# Antibody variants against a PadR domain

The target is a bacterial transcription regulator PadR N-terminal domain-containing protein.

Target sequence: MDEGLLDNWTTQLRKGLLELCVLNALAGRRMYGYDIVRTLRGVEGLVITEGTIYPLLSRLRRDGWVQSALEESSSGPARKYYELTPVGRGVRERMNSVWAKIVDGVRGLQSGISMENGQNGQTH

Starting antibody, with heavy (HC) and light (LC) chains each numbered sequentially: VH: EVQLQQSGPELEKPGASVKISCMASGYTADKDRINWVKQSNGKSLEWIGNIFLDDGDTRYNQKFKDKATLTVDKSSSTAYMQLKSLTSEDSAVYYCAREYSGGSESDFQIYWGQGTSVTVSS VL: DIVMTQSPATLSVTPGDRVSLSCRASQSITNLLHWYQQKSHESPRLLIKYASQSGIPSRFSGSGSGSDFTLSINSVEPEDVGVYYCQNVLGRTKTFGSGTKLEIK

All structures and binding effects here come from calculation, not experiment.

## HC R33K and LC K94D

Q: What do HC R33K and LC K94D do to the starting design, our baseline?

A: They are predicted to be harmless, and the baseline stays. HC Arg33 in CDR-H1 grazes target Arg61 and Gly64; lysine grazes only Gly64. LC Lys94 in CDR-L3 brushes target Asp63, while aspartate has no lasting contact. HC Arg59 also loses its salt bridge to target Asp63, at no evident cost.

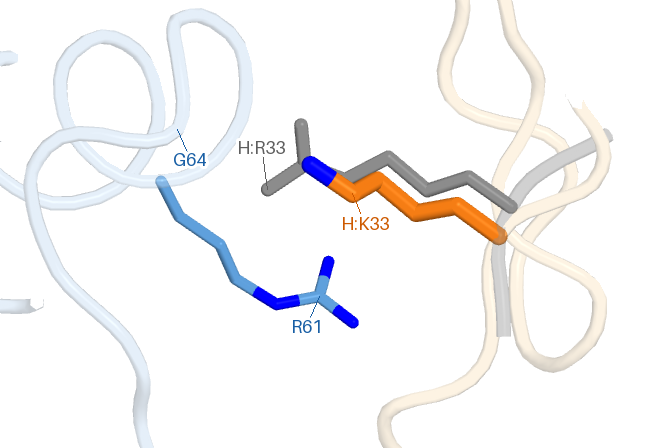
HC R33K beside target Arg61 and Gly64, with the old side chain gray, the new one orange and target residues blue. Here and below, any dashes link polar atoms that lie close in one sampled model; the text counts only contacts that most of the models share.

## HC K31Q and HC E105R

Q: How do HC K31Q and E105R fare together?

A: The calculation strongly disfavors them. HC Lys31 in CDR-H1 skims target Ser68, and HC Glu105 in CDR-H3 rests against target Pro86. The variant cannot be placed reliably, and either change could be responsible.

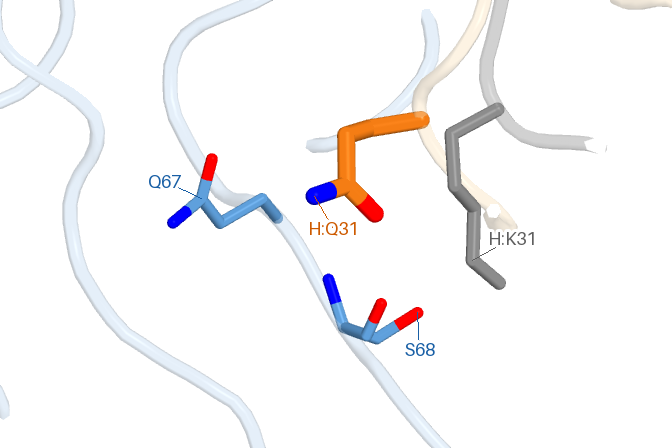
HC K31Q with target Gln67 and Ser68.

## HC R59E and LC K94F

Q: What about HC R59E with LC K94F?

A: The predicted effect is strongly negative, leaving no dependable structure. HC Arg59 in CDR-H2 lies against target Arg62 and pairs with target Asp63. Glutamate might repel that aspartate, though the nearby LC phenylalanine could also contribute.

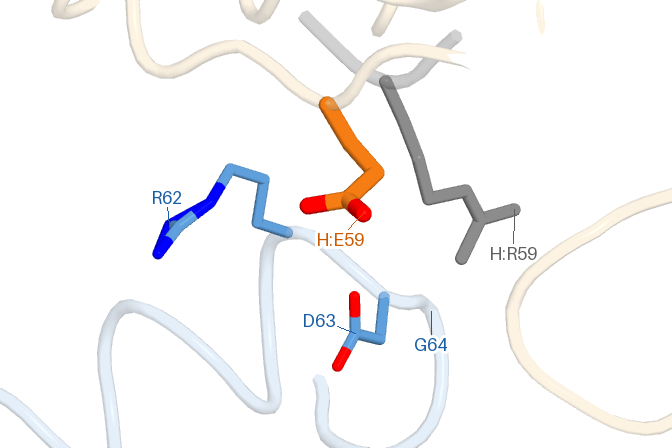
HC R59E with target Arg62, Asp63 and Gly64.

## HC F52P and HC G102K

Q: What follows from HC F52P plus G102K?

A: The pair is predicted to be very harmful, and the binding mode becomes uncertain. It removes the CDR-H2 ring that leans on target Arg61. It also adds a long, charged side chain in CDR-H3, where glycine sits lightly against target Gln67, Thr85 and Pro86.

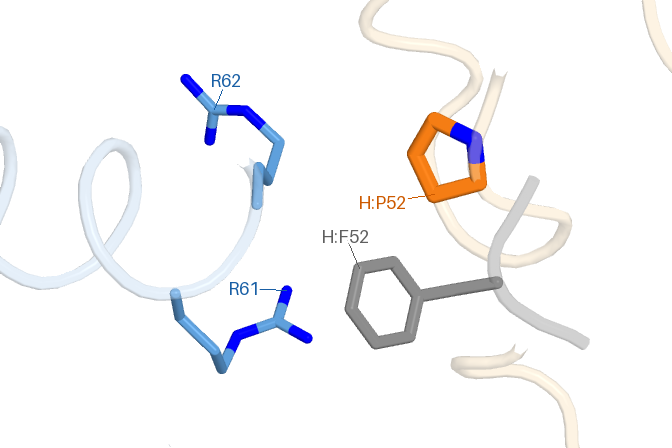
HC F52P with target Arg61 and Arg62.

## HC R59W and HC G102Y

Q: How does the calculation treat the aromatics of HC R59W and G102Y?

A: It strongly disfavors them and finds no convincing complex. Tryptophan cannot form arginine's salt bridge to target Asp63, and tyrosine may crowd the space around HC Gly102.

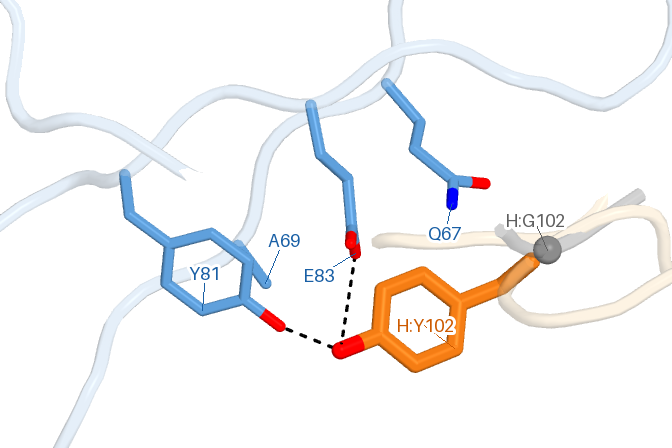
HC G102Y with target Gln67, Ala69, Tyr81 and Glu83.

## HC F52P

Q: What does HC F52P do alone?

A: It is predicted to be harmless, and the baseline stands. Proline only grazes target Arg61, but HC Arg33 gains a hydrogen bond to the backbone of target Arg62, perhaps compensating. The earlier pair's loss therefore points to G102K, alone or in combination.

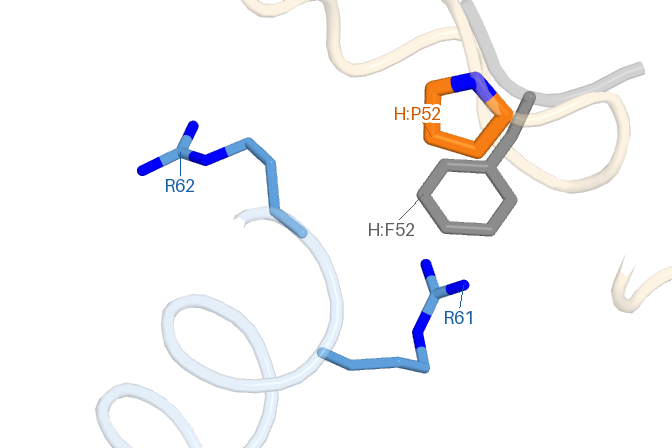
HC F52P with target Arg61 and Arg62.

## HC K31Y

Q: What is the effect of HC K31Y?

A: The predicted effect is negative. Tyrosine reaches further than lysine, lying against target Ser68 and Ala69 and hydrogen-bonding to the backbone of target Leu70. Meanwhile LC Ser28 stops resting on target Arg94. That loss also occurs with the neutral R33K and K94D pair, so the contacts do not explain the decline.

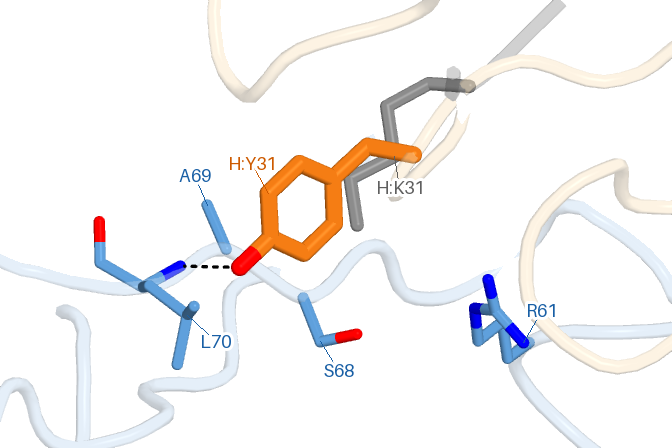
HC K31Y with target Arg61, Ser68, Ala69 and Leu70.

## HC R33M and HC G102D

Q: Where do HC R33M and G102D lead?

A: They are predicted to be very harmful, with no trustworthy placement. Methionine removes a charge near target Arg61 and Gly64, while aspartate adds one near target Gln67. HC Gly102 may supply needed room or flexibility, but it is never changed alone.

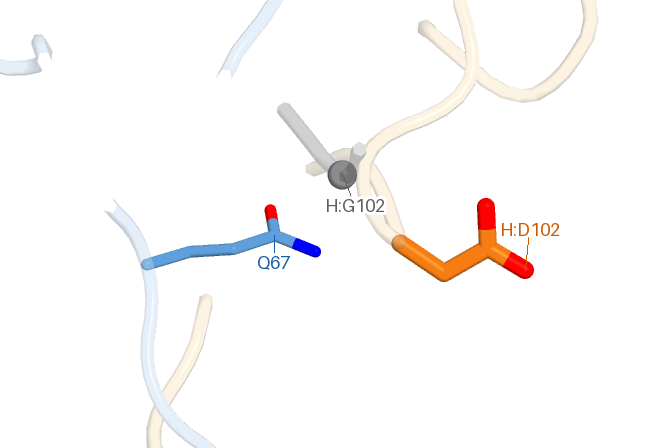
HC G102D with target Gln67.

## HC F52Q and HC R59Y

Q: What happens with HC F52Q and R59Y, both in CDR-H2?

A: The predicted effect is strongly negative, and the complex is poorly defined. The variant gives up both the ring against target Arg61 and the charge facing target Asp63. Their separate costs are unknown.

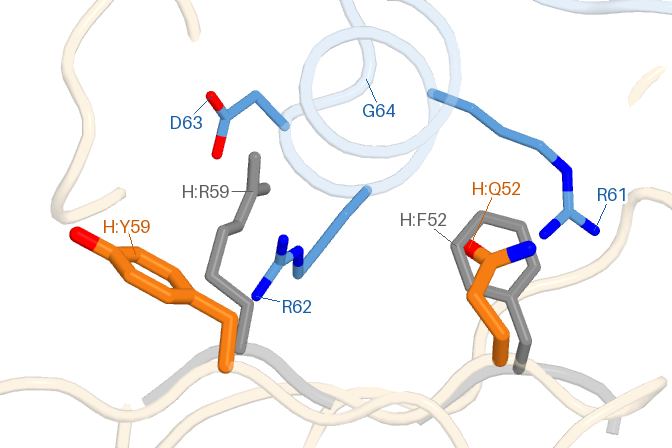
HC R59Y and F52Q, laid onto the baseline's pose, with target Arg61, Arg62, Asp63 and Gly64.

## LC T93V

Q: What does LC T93V do in CDR-L3?

A: The predicted effect is neutral, so it is not kept. Neither threonine nor the similarly shaped valine holds a contact with the target. LC Thr30 newly settles against target Gly90 and Glu93, without apparent benefit.

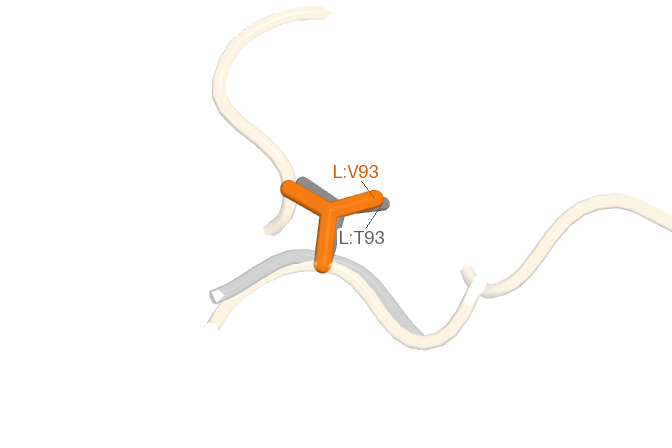
LC T93V, with no target residue close enough to draw.

## LC K94R

Q: And LC K94R?

A: It is predicted to be harmless, leaving the baseline in place. Arginine keeps the charge but loses lysine's faint contact with target Asp63, suggesting that this contact matters little.

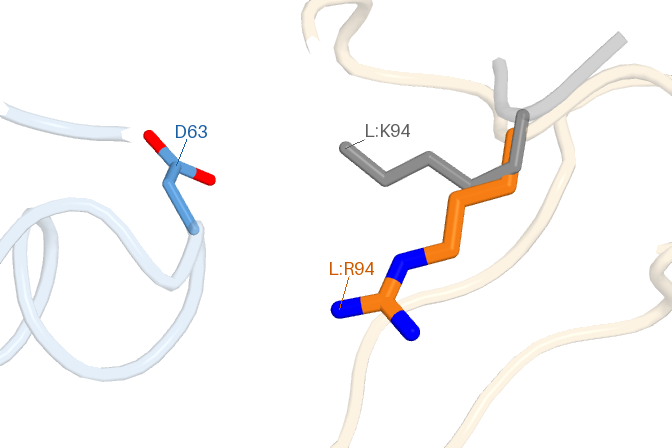
LC K94R with target Asp63.

## HC D57E

Q: What comes of lengthening a CDR-H2 acid with HC D57E?

A: The calculation neither favors nor disfavors it, and it is not adopted. Aspartate lies against target Arg62 and forms a salt bridge, whereas glutamate merely brushes it. That bridge seems dispensable, at least while the charge remains.

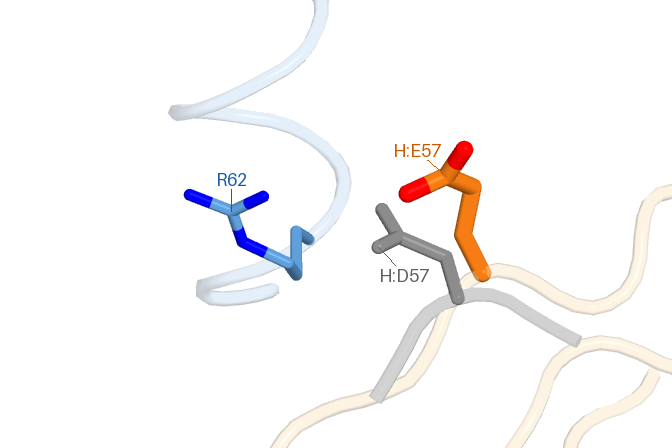
HC D57E with target Arg62.

## HC K31N and HC G103S

Q: How do HC K31N and G103S compare with the baseline?

A: They are predicted to be helpful, and this variant becomes the baseline. Where lysine only skimmed target Ser68, asparagine hydrogen-bonds to that residue's backbone and to target Arg61, and rests on target Gln67. Its amide can both donate and accept hydrogen bonds, which may suit this polar patch. In CDR-H3, serine keeps glycine's backbone hydrogen bond to target Arg89 and adds contact with target Glu83. Either change, or both, may account for the gain.

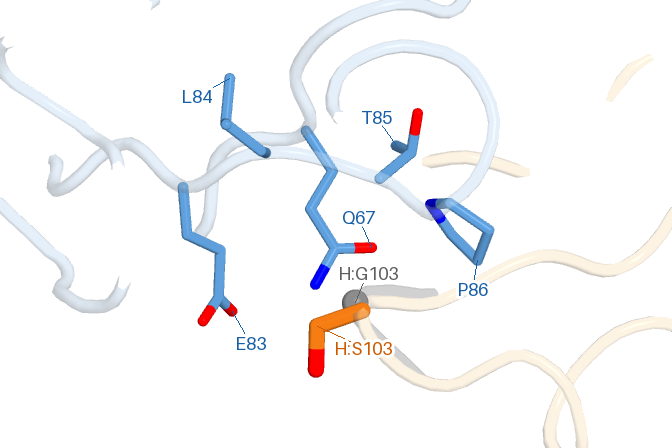
HC G103S with target Gln67, Glu83, Leu84, Thr85 and Pro86.

## HC D54S and LC R92W

Q: What do HC D54S and LC R92W do to this baseline?

A: Together they are strongly disfavored by the calculation. In CDR-H2, HC Asp54's salt bridge to target Arg61 becomes a hydrogen bond. In CDR-L3, LC Arg92 pairs with target Asp63 and lies against target Trp65, whereas tryptophan only grazes Asp63. HC Asn31's bond to target Arg61 and HC Arg59's bridge to target Asp63 also vanish. Weakened charge pairing is a plausible cause.

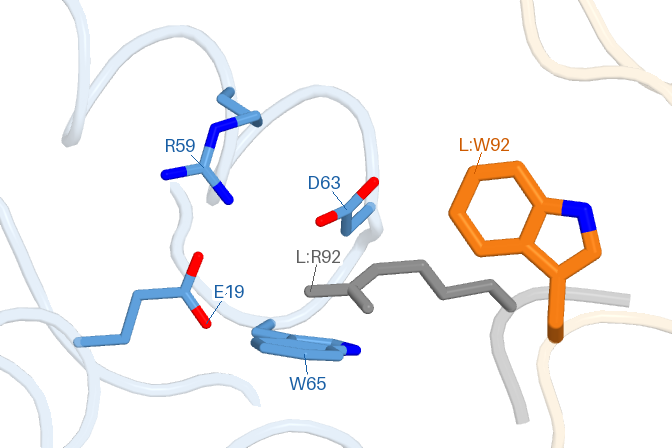
LC R92W with target Glu19, Arg59, Asp63 and Trp65.

## HC F52L

Q: How does leucine fare in HC F52L?

A: The predicted effect is strongly negative, with no reliable complex. Phenylalanine's flat ring may fit against target Arg61 better than branched leucine does. Yet proline is tolerated on the earlier baseline, so a simple need for a ring cannot explain this.

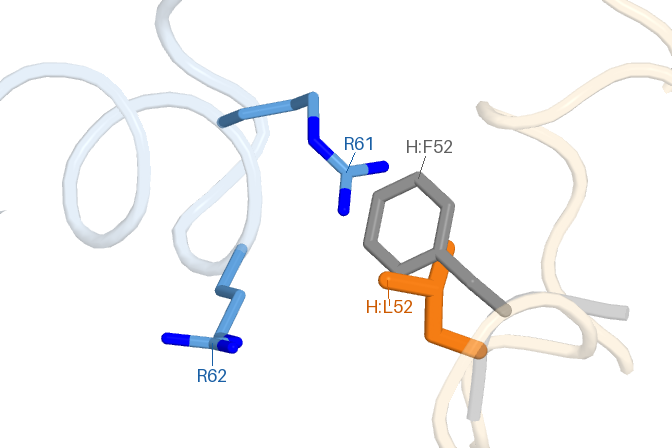
HC F52L with target Arg61 and Arg62.

## HC N31S

Q: What does a smaller polar residue do in HC N31S?

A: It is predicted to be harmful. Serine loses the hydrogen bonds to target Arg61 and Ser68 and only just reaches target Gln67. It is probably too short, which supports a role for asparagine.

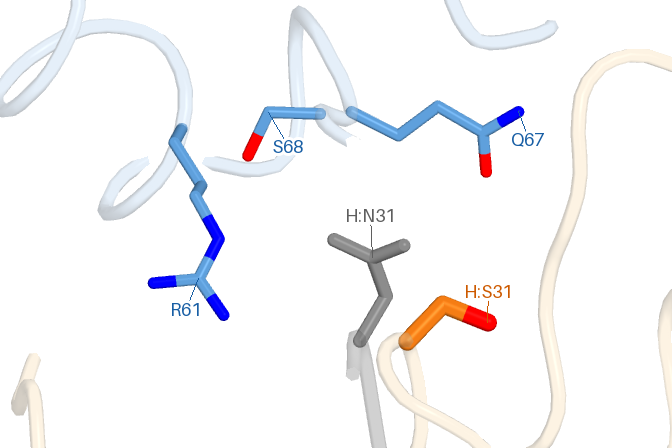
HC N31S with target Arg61, Gln67 and Ser68.

## HC R33H

Q: What is the effect of HC R33H?

A: The calculation favors it, and it joins the baseline. Arginine loosely skirts target Arg61 through Gly64, whereas histidine hydrogen-bonds to the backbone of target Arg62. A compact, mostly neutral ring may sit more comfortably beside two arginines. HC Asp55 shifts its salt bridge from target Arg61 to Arg62, HC Arg59 no longer rests on target Arg62, and HC Ser101 settles against target Thr85.

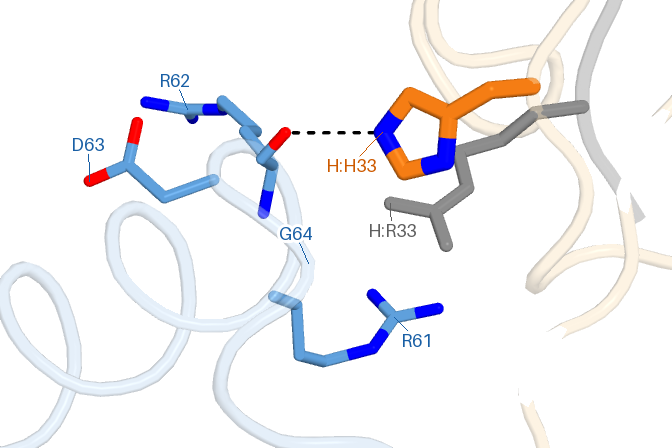
HC R33H with target Arg61, Arg62, Asp63 and Gly64.

## What this target wants

The best design carries HC K31N, R33H and G103S. It is predicted to bind much better than the start, with a confidently modelled interface.

Final sequences: VH: EVQLQQSGPELEKPGASVKISCMASGYTADNDHINWVKQSNGKSLEWIGNIFLDDGDTRYNQKFKDKATLTVDKSSSTAYMQLKSLTSEDSAVYYCAREYSGSSESDFQIYWGQGTSVTVSS VL: DIVMTQSPATLSVTPGDRVSLSCRASQSITNLLHWYQQKSHESPRLLIKYASQSGIPSRFSGSGSGSDFTLSINSVEPEDVGVYYCQNVLGRTKTFGSGTKLEIK

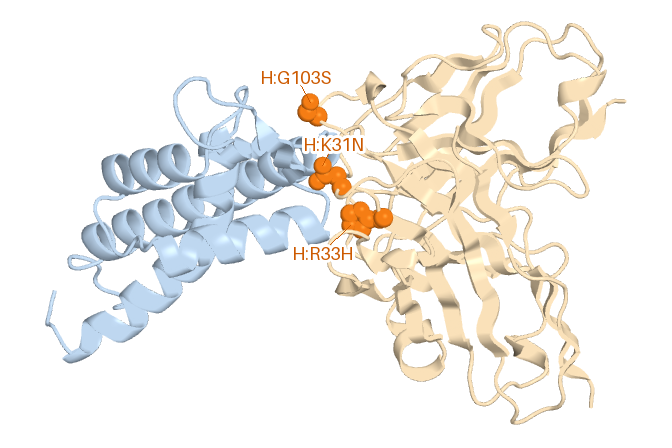
The whole final complex, with the target pale blue, the antibody pale orange and changed side chains as orange spheres.

The predictions favor complementary charges around the target's helical Arg61, Arg62 and Asp63. HC Asp54 and Asp55 pair with the arginines, supported by packing from HC Phe52 and Asp57, while HC Arg59 and LC Arg92 pair with the aspartate. In CDR-H1 they favor mid-sized hydrogen-bonding side chains: HC Asn31 toward target Arg61 and the Gln67–Ser68 strand, and HC His33 toward the backbone of target Arg62.

The modelled interface also keeps small CDR-H3 residues, HC Ser101, Gly102 and Ser103, near target Glu83, Thr85 and Arg89. Along the target helix from Pro86 to Arg94, HC Glu105 and LC Leu32, Tyr50 and Leu90 cover the nonpolar Pro86, Val87 and Val91, while LC Ser28 and Thr30 meet Arg94.

The predictions argue against tyrosine or serine at HC 31 and leucine at HC 52. They also caution against replacing HC Asp54, Arg59, Gly102, Glu105 or LC Arg92, although that evidence comes only from paired changes.